The starting design is a 75-residue helical minibinder set against a family 105 glycoside hydrolase.

Target sequence: MPSHMHGVAAEDVHKQIRLLIHELVNIKDTTGEFLLKLDDGRIIDTKGWNDWEWTHGIGLYGIWKYYEMTGEDEWLKIIEDWFQARFKEGHKGKNINTMAVFLTLAFVYEKTGNPTYLPWLDSWAEWAYHDLPRTRHGGMQHITYLEVNDQQLWDDTLMMTVMPLAKIGLVLNRPHYVAEAKKQFLLHIQYLFDTKTGLFFHGWTFKDGGHNFADARWARGNSWVTIVIPEFLELVGLKTDDPLGSHLINTLESQCEVLAKLQVPNGLWRTLLDVSEEEGSYVEASATAGFAYGMLKAERRRYVGKQYSEVAVKAIKAVLENISPEGELLNTSFGTGMGHDLQHYKDIPRTSMPYGQAMAMMALVEFLRVFV

Starting binder: DDFDDFLRERRERRRRLRERYGPEELAEVEAHDALDEALAILYFRYGDDAYAKLAEYLRAGYTPAEVYEIERRRR

All structures and effects on binding are computed, not measured.

Binder helix 1 sets R10, R13 and R20 against the target's acidic D131 and D122. Binder Y21 and V29 flank target P119, and further along helix 2, H32 and D36 meet the target loop from E89 to K94. Helix 3 reaches the target loops around V148 and D40. Each mutant is compared with its parent, the best design so far.

The first mutant is R16L/L35W. Binder R16, in helix 1, has no lasting contact, while L35, in helix 2, grazes target R42, K92 and G93. Carrying both mutations, the design is predicted to bind about as well as the parent. L16 stays free and W35 rests against target D40 and R42, but the added contact brings no evident net benefit. The parent stays.

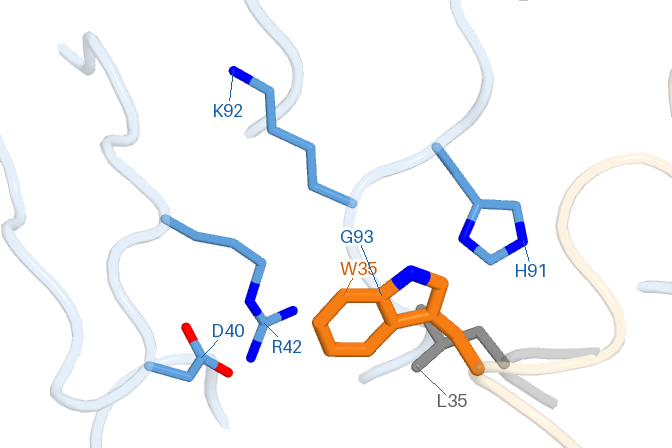
L35W beside target D40, R42 and K92, with the old side chain in gray, the new one in orange and target residues in blue. The close-ups each come from a single predicted structure, whose polar contacts are dashed; the text counts only contacts that most of the models share.

R59I changes a helix 3 arginine that hydrogen-bonds to the backbone of target D39. The binder with R59I is a far weaker predicted hit than the parent. It finds no reliable placement on the target and is dropped. An isoleucine side chain cannot donate that hydrogen bond, which may be part of the cost.

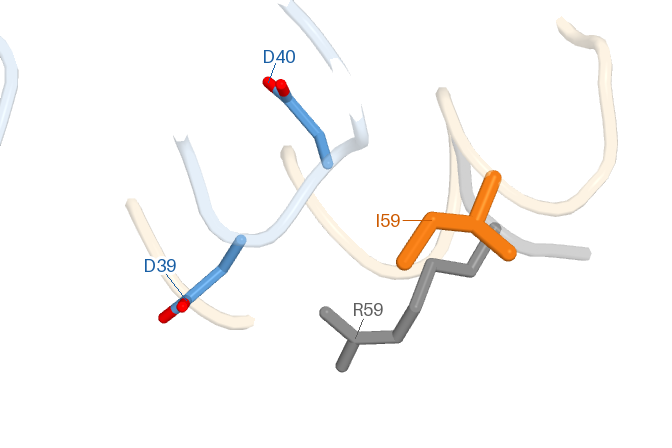
R59I overlaid on the parent's pose, near target D39 and D40.

H32R alters a helix 2 histidine that lies against target G90 and hydrogen-bonds to the backbone of E89. According to the structural model, H32R greatly decreases binding. No dependable binding mode emerges, and H32 is retained. A compact ring plausibly fits against this loop in a way that long, charged arginine cannot.

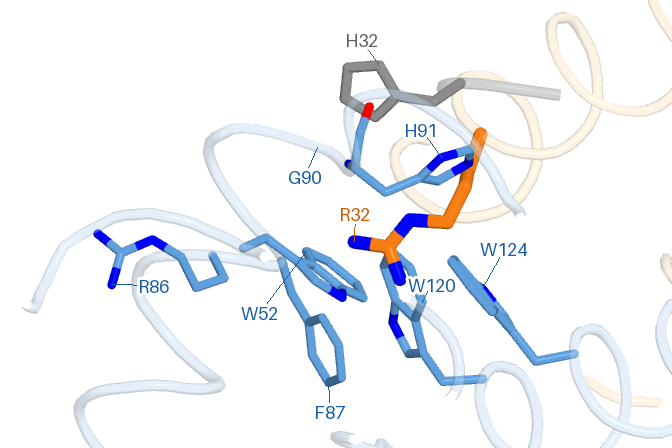
H32R overlaid on the parent's pose, among target F87, G90, H91 and W120.

Y43R replaces a helix 2 tyrosine resting on target P133 and I143. Carrying Y43R, the design is expected to be a stronger binder than the parent. R43 only brushes those same residues, and binder H32 loses its bond to target E89, so the contacts do not explain the gain. This mutant becomes the parent.

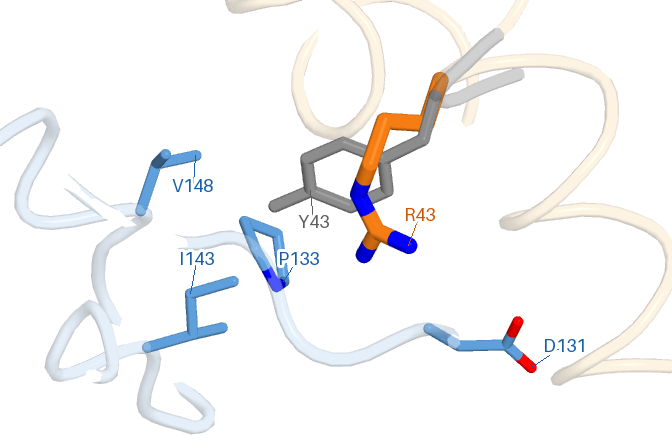
Y43R near target D131, P133, I143 and V148.

E28M changes a helix 2 glutamate at the fringe of target F87, K88 and W120. The binder with E28M is a weaker predicted hit than the parent. M28 settles against target F87 and W120, and binder H32 gains contact with target H91, including a backbone hydrogen bond. These look like gains and leave the decline unexplained, though the lost negative charge near target K88 might matter. E28 stays.

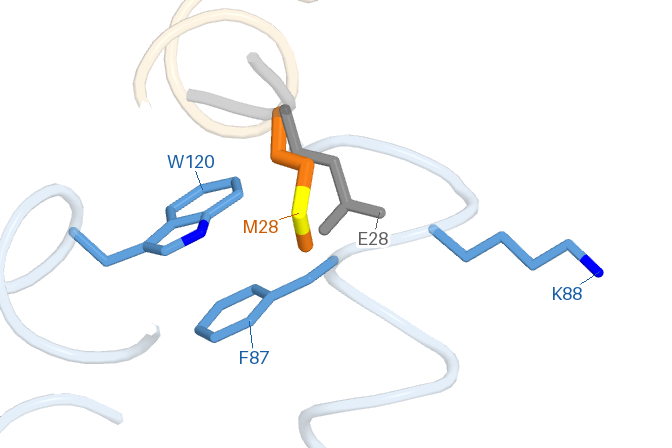
E28M beside target F87, K88 and W120.

Next is R13F/R43F/I70L. Binder R13, in helix 1, lies against target H130 and pairs with D131; binder R43 skims target P133 and I143; and I70, in helix 4, makes no sustained contact. According to the structural model, the combination increases binding. F13 lies on target E126 and W127, F43 fits against target P133, Q141, V148 and D150, and L70 remains outside the interface. Binder R20 also leans on target D122 and adds a salt bridge to E126. The phenyl rings probably cover nonpolar surface on tryptophan, proline and valine, but no single mutation can be credited. All three pass into the new parent.

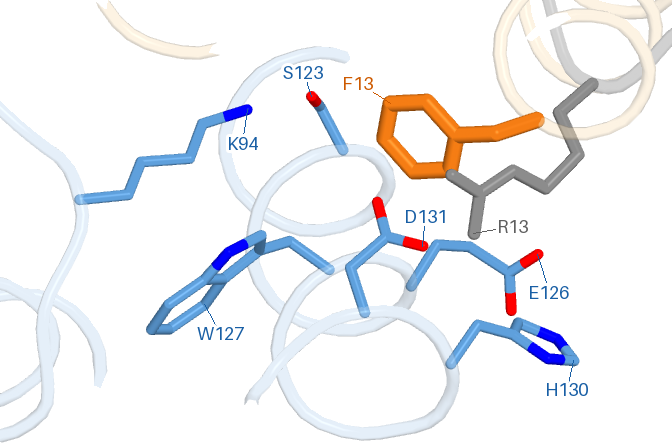
R13F among target E126, W127, H130 and D131.

Y21D/F43Y changes two aromatic residues. Binder Y21, in the loop after helix 1, covers target L118, P119 and D122 and hydrogen-bonds to the last, while F43 occupies the patch around target P133 and V148. Carrying this pair, the design is predicted to be a far weaker binder than the parent. It cannot be placed with confidence and is discarded. Aspartate at 21 removes a ring and would bring negative charge toward target D122, a likely penalty. Tyrosine at 43 has already fared worse than arginine, however, so either mutation may contribute.

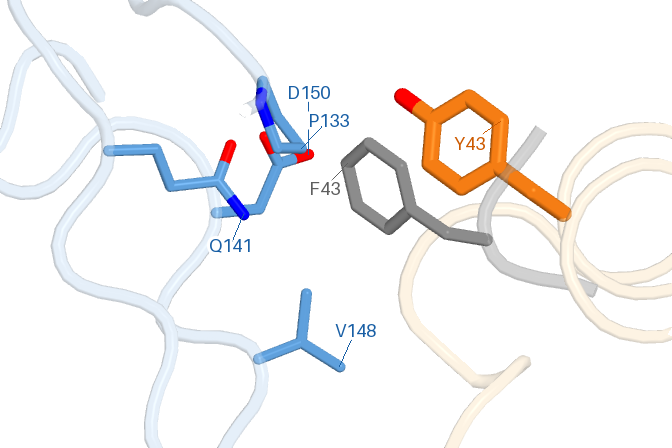
F43Y overlaid on the parent's pose, with target P133, Q141, V148 and D150.

E28F/D48W/L58H spans much of the interface. Binder E28 lightly touches target F87, K88 and W120. Binder D48, in a loop, forms a salt bridge with target K207 and bonds to the backbone of target D150, despite their like charges. Binder L58, in helix 3, rests on target D40. The binder with these mutations is a much weaker predicted hit than the parent. F28 contacts target F87 and K88, W48 touches and hydrogen-bonds to target D150, and H58 meets target G41 and bonds to the D40 backbone. The K207 salt bridge is gone, however, as are the links from binder F13, R20 and H32 to target W127, E126 and H91, respectively. The new rings may shift the whole binder, and none is kept.

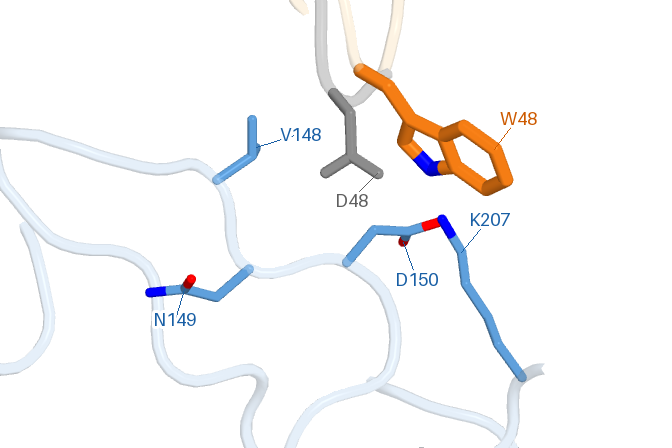
D48W beside target V148, N149, D150 and K207.

E25D/L26M alters neighbors in helix 2, both in glancing contact with target P119. According to the structural model, the pair sharply decreases binding. The new residues still only skim P119. Farther away, binder D33 gains a salt bridge to target K94, while binder F43 loses target Q141 and D150. The local contacts offer no explanation, although aspartate favors helices less than glutamate does and might alter how helix 2 sits. The parent is unchanged.

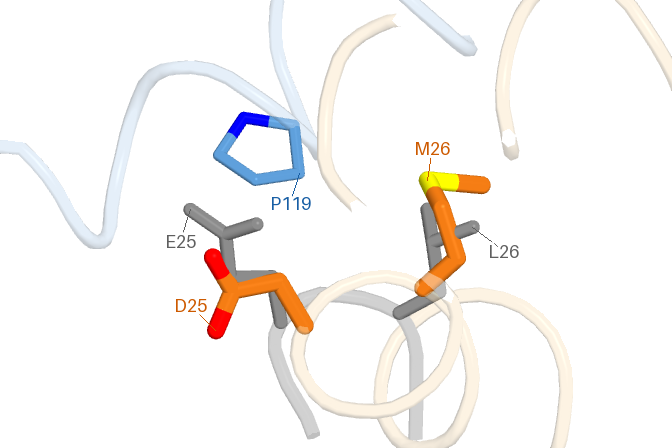
E25D/L26M next to target P119.

R20E/H32D/L58M touches three helices. Binder R20 forms salt bridges with target D122 and E126, close to the like charge of R174. Binder H32 lies on target G90 and H91, and binder L58 on target D40. Carrying these mutations, the design is expected to bind far more weakly than the parent. No credible arrangement is found, and the mutant is set aside. Reversing the charge at 20 probably turns attraction to two acids into repulsion, and losing H32 is already costly in H32R, but the effects cannot be separated here.

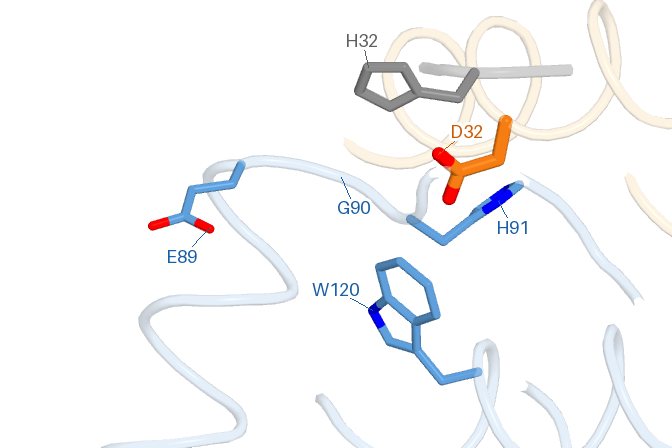
H32D overlaid on the parent's pose, near target E89, G90, H91 and W120.

L35S shortens a helix 2 side chain that now leans on target R42. The binder with L35S is a predicted hit comparable to the parent. S35 makes no persistent contact, and binder L54 loses target D40, while binder R16 gains a hydrogen bond to target H130 and binder D33 a salt bridge to target K94. With tryptophan also tolerated alongside R16L, position 35 seems to contribute little. L35 stays.

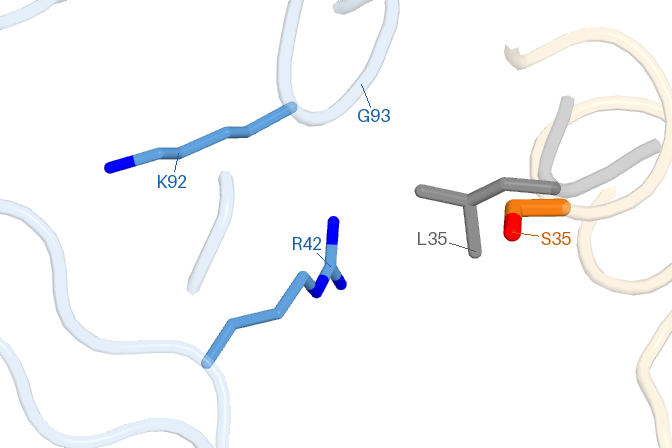
L35S beside target R42, K92 and G93.

L54N/L58R replaces two helix 3 leucines that both sit against target D40. According to the structural model, the pair increases binding. N54 hydrogen-bonds to D40 and R58 lies against it, while binder A55 loses touch with it. Polar and positive side chains plausibly suit this aspartate better than two leucines, though R58 shows no salt bridge and neither mutation is tested alone. The double mutant becomes the parent.

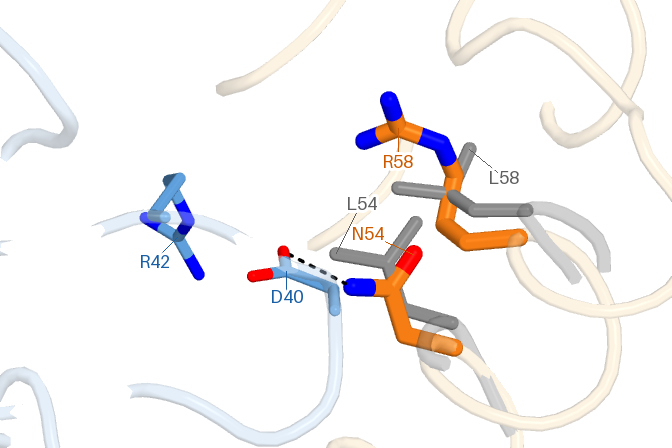
L54N/L58R near target D40 and R42.

V29T/D33F returns to helix 2, where V29 nestles against target P119 and W120 and D33 just reaches target K94. Carrying both mutations, the design is predicted to be a far weaker binder than the parent. T29 keeps the same partners, and F33 finds no regular one. Binder D48 gains contact with target D150 as binder F43 loses it, binder R16 leaves target H130, and binder D36 loses its bond to the target K94 backbone. A hydroxyl on a nonpolar patch, an unpartnered ring in place of an acid near lysine, or both could be responsible. Neither mutation is kept.

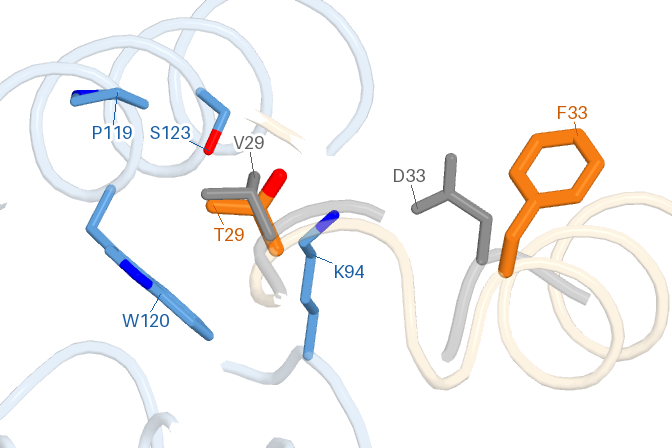
V29T/D33F among target K94, P119, W120 and S123.

The best design overall is R13F/Y43F/L54N/L58R/I70L relative to the start. It is predicted to bind far better than the starting design, with a confidently modelled interface.

Final binder: DDFDDFLRERREFRRRLRERYGPEELAEVEAHDALDEALAILFFRYGDDAYAKNAEYRRAGYTPAEVYELERRRR

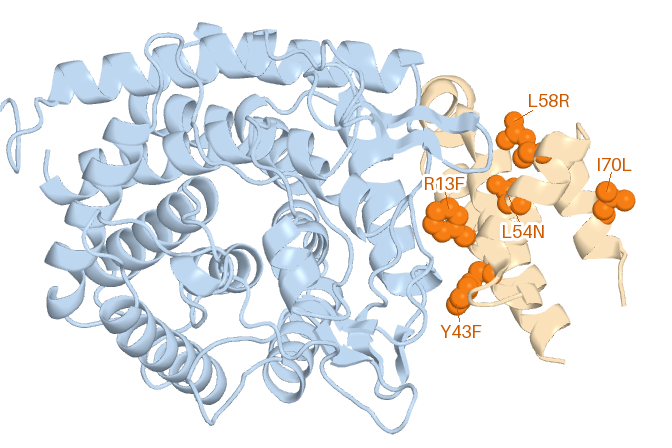
The final complex, with the target in pale blue, the binder in pale orange and side chains that differ from the start as orange spheres.

The predictions favor a binder that covers this target's nonpolar patches and gives its charged residues polar partners. That means phenylalanine at 13 against target W127 and at 43 against target P133 and V148, a benefit seen jointly, with Y21 and V29 retained around target P119. Binder R10, R16 and R20 pair with the target acids D131, E126 and D122, while binder D36 and D48 pair with target K94 and K207. A compact histidine at 32 suits the target loop at G90, binder Y51 lies along target T144 to V148, and asparagine at 54 with arginine at 58 is preferred over leucines at target D40. Position 35 appears tolerant.

The predictions disfavor arginine at 32, isoleucine at 59 and methionine at 28, each tested alone. On evidence from combinations only, they also argue against acids at 20, 21 and 32, new rings at 28, 33, 48 and 58, threonine at 29, and the seemingly mild E25D/L26M. Extra contact at one position does not by itself improve predicted binding, so each mutation is best judged across the whole interface.